Mutations in an antibody Fv against a Ralstonia HTH luxR-type domain-containing protein

The binder, an antibody Fv, covered a mostly helical surface of an HTH luxR-type domain-containing protein from Ralstonia, where polar and charged side chains lay among leucines, aromatic rings and short loops. All structures and outcomes here were computed by a prediction model, not measured, and real binding may differ.

Target sequence: MLAERSPLAQLQERLAPHESRVLHLLLTEAAEKQIAEQLGLAISTTHSYITNVYRKFGVRGRAGLMSLWLKEMQNR

Starting design: VH: QVQLQQSGAELVKPGASVKISCKASGYTFTNYDMNWVKQRPGKGLEWIGQITPLTGVTNYNGKFKGKATLTADKSSSTAYMQFSSLTSEDSAVYFCARDIPLEPDEQQYWGQGTTLTVSS VL: DIQMTQTTSSLSASLGDRVSISCRASQDIGKFLNWYQQKPDGTVKLLIHYTNKLQSGVPSRFSGSGFGTDYSLTITNLEQEDIATYFCQQDKRYPMTFGAGTKLEIK

Computed backbone of the complex, before any changes:
């Protein structure tokens, strides 16, 4: 029987480099404008990347993403 | 101040294994991905792979799959790269490098490099 | 994998000169192109992120440009401290890949 990977780790494996950076920033208090500024991207491009991250994790927004993260911490 | 301190030079024989460490200080270890880079003389820089310390998720350059294994220890803020089945082609300097900055006015940080010599 | 090509392996110029270093990707990388400087002592420094975002502490005489597959690093008013090897690197997709480097010499 293979060891089961966490749901968060499985979803994270499908990210591009810039999406992994967006994920790290979304797990902070950074607003979308701050994320765009930090990554050197237009706000509209940043919004699209944020939306793609939410889609890949199957959540509607940051609250859902944080909920997945907290579940991962509790299952450890 | 951010620092990435790598373990010292290694001299090993072909077929051996080696584990290189990269101890992070001065920042929250789990906030950044960690990259590993190879440099042979005259060959430039090669990206080996990346690890996300918080989750253990890795991404490898296909050239190094089965050769290198990346791990991270959150409790000691240390990233590791282990090589197996070493050959003379693995002789190089190896760097750990924190991913690009995620905060304003911050710089990217590289370790000092670890020289690996594989010699019969 | 995305191949990064720096056709010029070495470049010689005089103090005060303007030089440009070219980098080409094997496919569109959407401006996800970084520039690194490696000094003769082996230390490596990120100069430019995302084509043209100058990193903190990097002199304004460094600049980057490009789109699609074609990118360049420009250094104006060359100084002695600019003796280094310059690498481009794409971070559009895994695996991240470097160009072979361009060594800059003064004189």
């Amino acid at each position: 029987m293979l060891a089961e990977r966490s749901p968060l780790a499985q979803l994270q494996e499908r990210l591009a480099p810039h999406e992994s950076r967006v994920l790290h920033l979304l797990l902070t208090e950074a607003a979308e404008k701050q994320i765009a500024e930090q990554l050197g991207l237009a706000i509209s491009t940043t919004h699209s990347y944020i939306t793609n991250v939410y889609r890949k994790f199957g959540v509607r927004g940051r609250a859902g993403l944080m909920s997945l993260w907290l579940k991962e911490m509790q299952n450890r | 101040q951010v620092q990435l301190q790598q373990s010292g030079a290694e001299l090993v024989k072909p077929g051996a294994s080696v584990k290189i460490s990269c101890k992070a200080s001065g920042y929250t270890f789990t906030n950044y991905d960690m990259n590993w880079v190879k440099q042979r003389p005259g060959k430039g820089l090669e990206w080996i792979g990346q690890i996300t310390p918080l989750t253990g998720v890795t991404n490898y350059n296909g050239k190094f799959k089965g050769k290198a294994t990346l791990t991270a220890d959150k409790s000691s803020s240390t990233a590791y790269m282990q090589f197996s089945s070493l050959t003379s082609e693995d002789s190089a300097v190896y760097f750990c490098a924190r991913d690009i900055p995620l905060e304003p006015d911050e710089q990217q940080y590289w370790g000092q490099g670890t020289t690996l010599t594989v010699s019969s | 994998d995305i191949q990064m090509t720096q056709t010029t392996s070495s470049l010689s110029a005089s103090l005060g000169d303007r030089v440009s270093i070219s980098c080409r990707a094997s496919q569109d990388i959407g401006k996800f192109l970084n520039w690194y400087q490696q000094k003769p002592d082996g230390t490596v420094k990120l100069l430019i992120h995302y084509t043209n975002k100058l990193q903190s502490g990097v002199p304004s005489r460094f600049s980057g440009s490009g789109f699609g597959t074609d990118y360049s690093l420009t250094i104006t008013n060359l100084e002695q401290e600019d003796i280094a090897t310059y690498f481009c690197q794409q971070d559009k997709r895994y695996p991240m890949t470097f160009g072979a480097g361009t060594k800059l010499e003064i004189k």

Numbering is sequential along each chain and follows no antibody scheme. Binder residues are marked VH or VL, and all others belong to the target.

At the start, CDR-H2 lay over target A9, Q12, E13 and W69, while CDR-H1 met S20 and H24. VH D99 and VL D91 formed salt bridges with R21, and CDR-H3 extended to L25 and Q38. The light chain also covered A16 to H18, E37 to L41, and Y49.

1. Binding was assessed for the VH T52Q+P104F mutant, which was predicted to bind less strongly than the starting design. In CDR-H2, VH T52 had hydrogen-bonded to Q12; the longer glutamine bonded to S20 instead, and VH T55 lost its own bond to Q12. In CDR-H3, VH F104 kept the proline's contact with Q38 and added E37. Releasing Q12 may have outweighed the new packing.

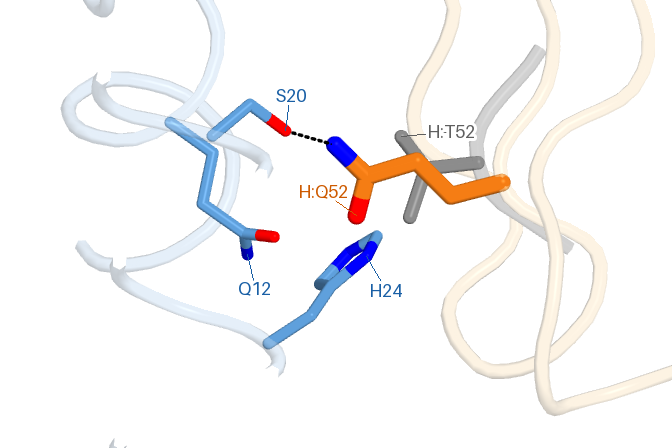
VH T52Q beside target Q12, S20 and H24, with the old side chain gray, the new one orange and target residues blue. In every panel, a dashed line is a polar contact in that particular model; the text counts only contacts that most of the models share.

2. Predicted affinity for the target after VL Y94R: reduced relative to the starting design. This CDR-L3 tyrosine had rested against A16 and P17. The mutant could not be placed reliably, so its contacts were unknown, but a flexible, charged arginine seemed a poor substitute for a ring on that small nonpolar patch.

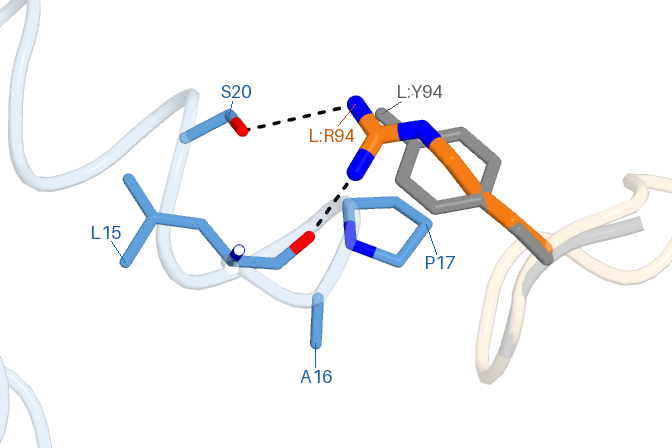
VL Y94R with target L15, A16, P17 and S20.

3. VH T52Y + VL D91G+K92M, applied to the starting design, yielded a far looser predicted binder, with no dependable pose. Glycine removed the CDR-L3 carboxylate that had paired with R21, and tyrosine put a bulky ring where VH T52 had fitted against Q12. VL K92 had only grazed A16 to H18. The first two changes looked more disruptive, though neither was isolated.

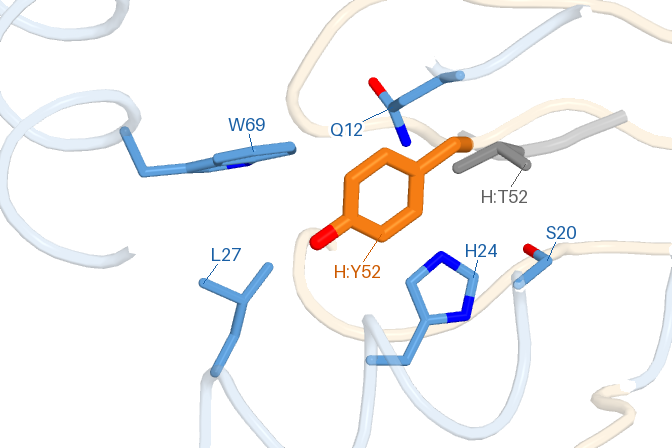
VH T52Y with target Q12, S20, H24, L27 and W69.

4. Introducing VH D33Y+D99E was expected to lower binding far below that of the starting design. VH D33 in CDR-H1 had hydrogen-bonded to S20 and H24, and VH D99 in CDR-H3 had paired with R21. The mutant's placement was uncertain. Both replacements were larger and may have overfilled a site suited to short acidic side chains.

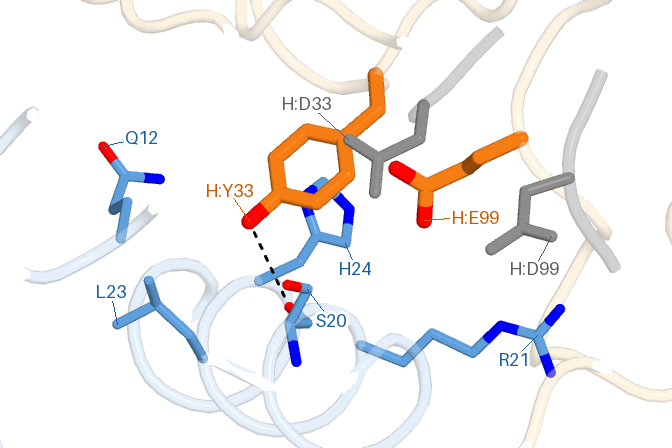
VH D33Y+D99E with target S20, R21 and H24.

5. VL F32V+Y50L left the modelled hold on the target much looser than in the starting design. VL F32 in CDR-L1 had leaned on H18 and Y49, and VL Y50 in CDR-L2 had covered G40 and L41. No trustworthy complex emerged. Since both replacements were hydrophobic, the loss suggested that ring size or shape mattered at one or both positions.

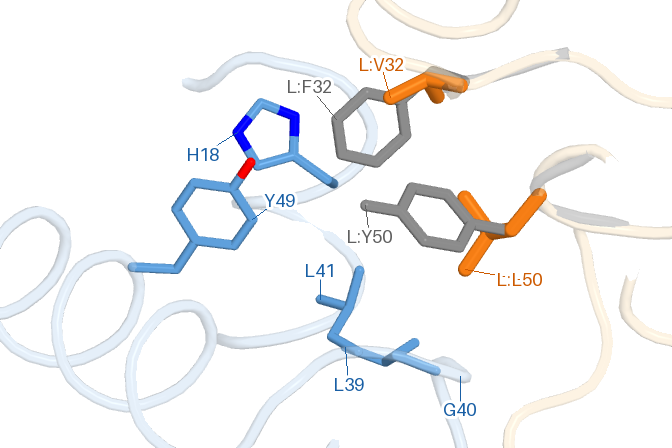
VL F32V+Y50L laid onto the earlier design's pose, with target H18, G40, L41 and Y49.

6. For the VH T30S + VL Y94I mutant, binding was computed to be far weaker than for the starting design. VH T30 in CDR-H1 had only brushed H24, whereas VL Y94 had sat on A16 and P17. A branched isoleucine may have covered that patch poorly, but an unresolved pose and the accompanying mutation left this uncertain.

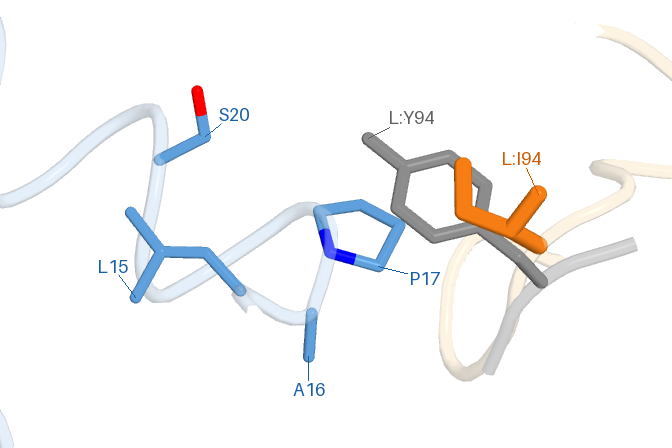
VL Y94I with target L15, A16, P17 and S20.

7. Predicted affinity after VH N59H: improved over the starting design. The CDR-H2 asparagine had made no lasting contact with the target. Histidine lay against E13 and hydrogen-bonded to its backbone, probably because the ring offered more reach and surface while remaining polar. This mutant became the best design so far.

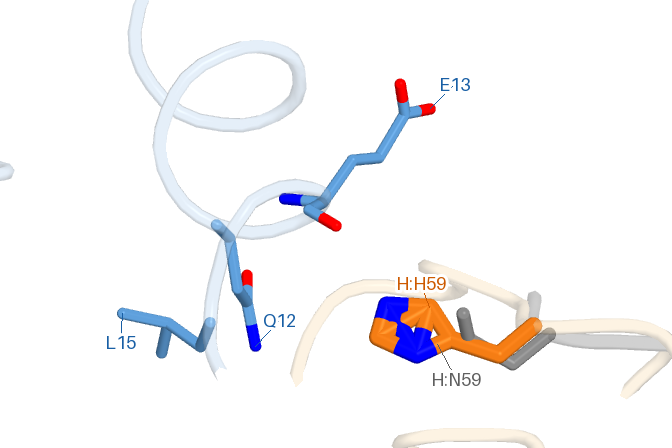
VH N59H with target Q12, E13 and L15.

8. VH V57T, applied to the best design so far, yielded a binder predicted to be about equivalent. The CDR-H2 valine had touched A9, Q12 and E13. Threonine, similar in shape, kept Q12 and E13 but left A9, while VH T52 settled against Q12. These small shifts appeared to cancel, and the mutant was set aside.

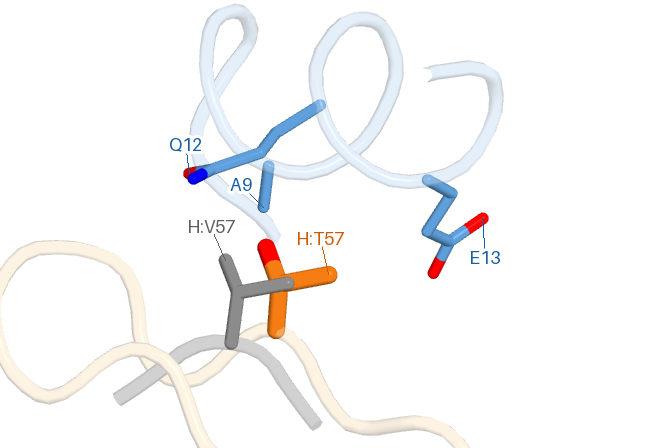
VH V57T with target A9, Q12 and E13.

9. Introducing VH N31S+T55N+E103K raised predicted binding above that of the best design so far. VH S31 retained the backbone hydrogen bond to H24. VH N55 kept the bond to Q12 and the contact with W69, though not threonine's packing against Q12, and VH K103 skimmed Q38 as the glutamate had. Target S20 switched its hydrogen bond from VH D33 to VL Y94. The contacts did not clearly explain the gain, and all three mutations were carried forward.

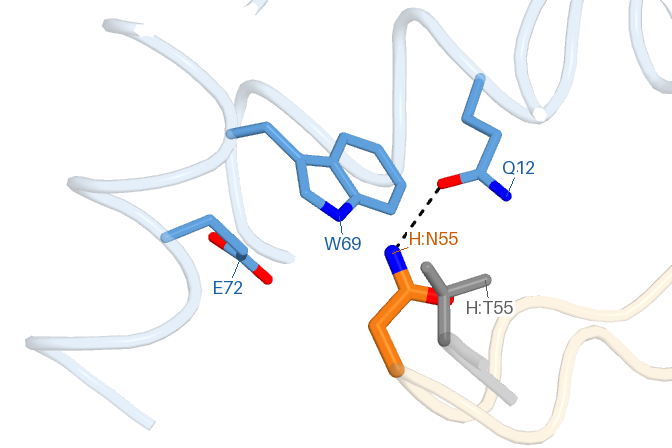
VH T55N with target Q12, W69 and E72.

10. VH D99N left the predicted hold far looser than in the best design so far. Asparagine, nearly the same size as aspartate but neutral, lost the salt bridge to R21 and found no stable partner. VL D91 also stopped packing against R21, and VH L102 left H24. This single change pointed to a need for negative charge here.

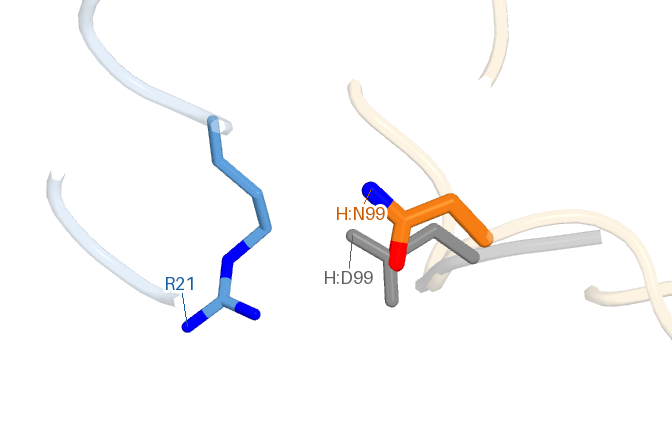
VH D99N with target R21.

11. When VH D99Y + VL R93V was assessed, the mutant was predicted to bind much less strongly than the best design so far. VH Y99 lay against R21 and hydrogen-bonded to it, but a neutral ring apparently could not replace the salt bridge. VL V93 in CDR-L3 stayed as marginal to P17 as the arginine had been, and neighbouring VL Y94 lost its bond to S20.

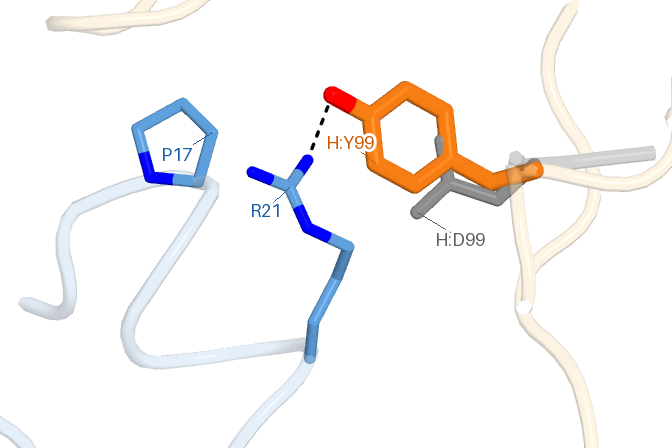
VH D99Y with target P17 and R21.

12. Computed affinity after VH P101V + VL Y94H: greatly reduced from the best design so far. VL H94 still met A16 and P17 but lacked tyrosine's contact with L15 and its bond to S20, as might follow from a shorter side chain. VH V101 traded a faint contact with Q38 for one with L25, while its CDR-H3 neighbours VH I100 and VH L102 came off R21. Removing proline may therefore have contributed by loosening the loop.

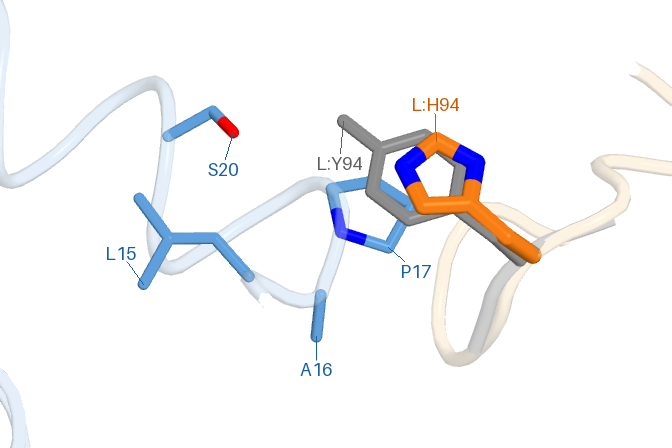
VL Y94H with target L15, A16, P17 and S20.

13. VH N55Y+V57W + VL Y94M, applied to the best design so far, yielded a much looser binder in the model. The new CDR-H2 rings spread outward, VH Y55 to R76 and VH W57 to L8 and W69. However, Q12 lost its hydrogen bonds from VH positions 52 and 55, and VL M94 retained only P17. The added outer surface did not seem to repay these losses.

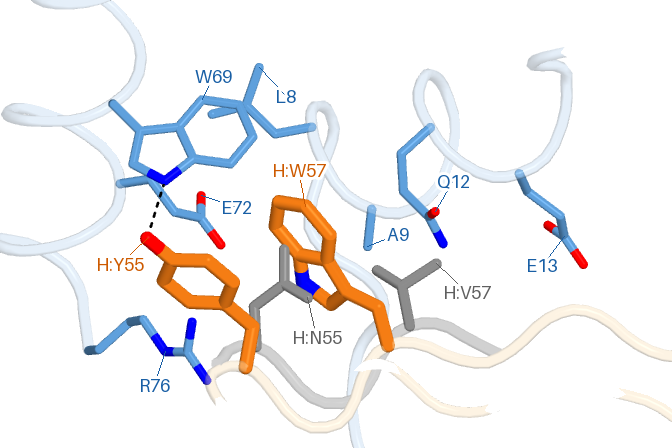
VH N55Y+V57W with target L8, A9, Q12, W69 and R76.

14. Introducing VH S31L + VL R93Y into the best design so far was predicted to lower binding sharply. VH L31 lost serine's backbone bond to H24 and only glanced off H24 and T28. VL Y93, like the arginine, scarcely reached P17. CDR-H3 also lost packing against R21, H24 and Q38, perhaps because the added bulk shifted the binder.

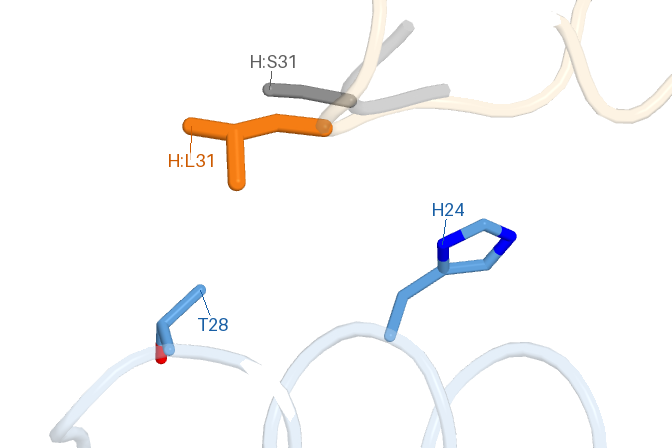
VH S31L with target H24 and T28.

15. VH N55T+P104L+Q108Y left the computed hold much looser than in the best design so far. The restored VH T55 still engaged Q12 and W69, VH L104 met E37 in place of Q38, and VH position 108 remained without a steady contact. Elsewhere, VH L102 withdrew from R21 and H24, and VH H59 lost packing against E13. A reshaped CDR-H3 was a plausible cause, though no mutation was tested separately.

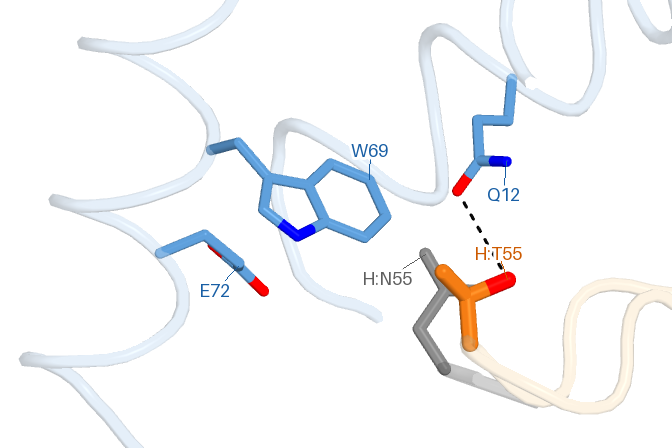
VH N55T with target Q12, W69 and E72.

16. For VH D33W+N55L, modelled binding was far weaker than for the best design so far. VH W33 pressed against S20 and R21 but gave up aspartate's hydrogen bond to H24. VH L55 reached L8, A9, W69 and E72, yet its nonpolar side chain could not bond to Q12, and VH T52 lost that bond too. Hydrophobic contact appeared to be a poor exchange for these polar links.

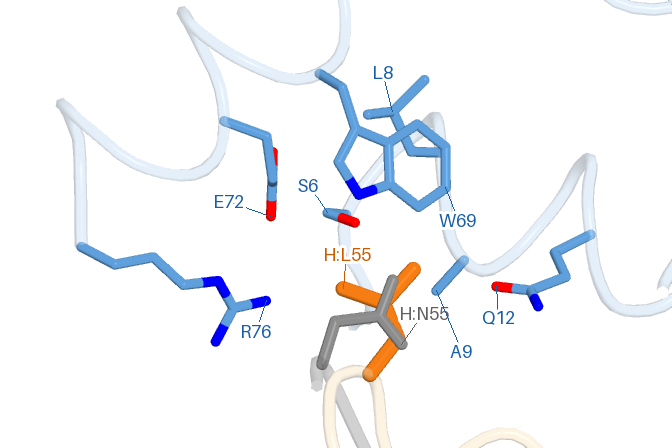
VH N55L with target L8, A9, Q12, W69 and E72.

17. Predicted affinity after VH V57T+T58S: improved over the best design so far. VH T57 gave up E13, stayed against A9 and Q12, and added a hydrogen bond to Q12 that valine's side chain could not make. VH S58, like the threonine before it, hardly met E13, while VH N55 gained packing and a hydrogen bond with E72. Because VH V57T alone had changed little in mutant 8, the benefit may have depended on VH S58 or on the mutations adopted since. Both changes were kept.

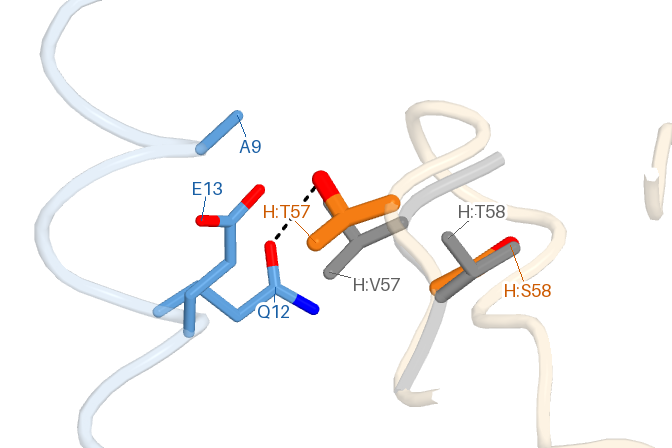
VH V57T+T58S with target A9, Q12 and E13.

18. VH D99E, applied to the best design so far, yielded a far looser predicted binder. Glutamate preserved the charge that had paired with R21, but the mutant had no reliable position on the target. Taken with the asparagine and tyrosine mutants, this suggested that the site needed aspartate's short reach as well as its charge.

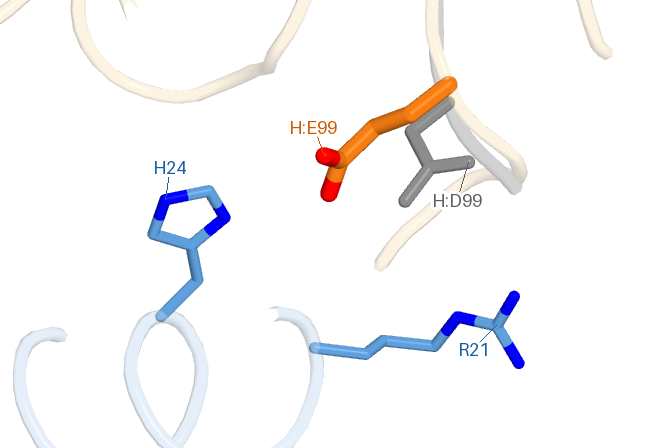
VH D99E with target R21 and H24.

The best design overall was mutant 17, which carried VH N31S+T55N+V57T+T58S+N59H+E103K and an unchanged VL. Its interface was modelled with confidence, and it was predicted to bind far better than the starting design.

Final design: VH: QVQLQQSGAELVKPGASVKISCKASGYTFTSYDMNWVKQRPGKGLEWIGQITPLNGTSHYNGKFKGKATLTADKSSSTAYMQFSSLTSEDSAVYFCARDIPLKPDEQQYWGQGTTLTVSS VL: DIQMTQTTSSLSASLGDRVSISCRASQDIGKFLNWYQQKPDGTVKLLIHYTNKLQSGVPSRFSGSGFGTDYSLTITNLEQEDIATYFCQQDKRYPMTFGAGTKLEIK

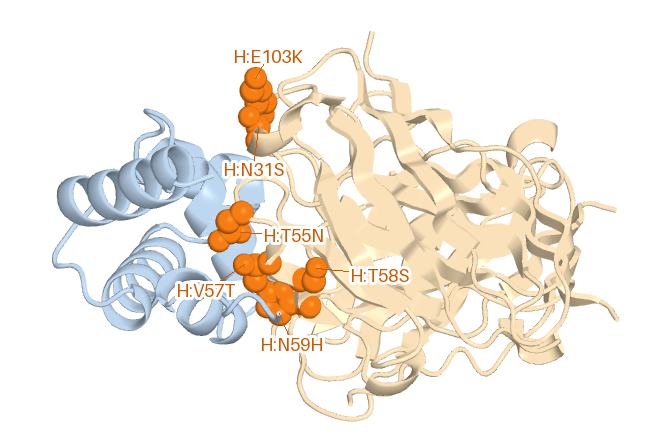
The whole final complex, with the target pale blue, the binder pale orange and side chains that differ from the start as orange spheres.

The predictions favored a binder built around target R21, with aspartates at VH 99 and VL 91 for charge pairing, and VH I100 and VH L102 for nonpolar packing. The evidence was clearest at VH 99, where neither a neutral mimic nor a longer acid served. Tyrosine was favored at VL 94, covering L15 to P17 and bonding to S20. Combined mutations gave less direct support for aromatic rings at VL 32 and VL 50, and for aspartate at VH 33 and a small residue at VH 31 beside H24.

Along Q12 and E13, the predictions favored a polar CDR-H2, with compact hydrogen-bonding side chains at VH 52, 55 and 57 and histidine at VH 59, while VH L54 covered W69 and M73. They disfavored mutants that put bulky residues in place of the partners of Q12 and H24, even when new contacts formed. Mutants that replaced VH P101 or VH P104 also fared worse, although neither proline was changed alone.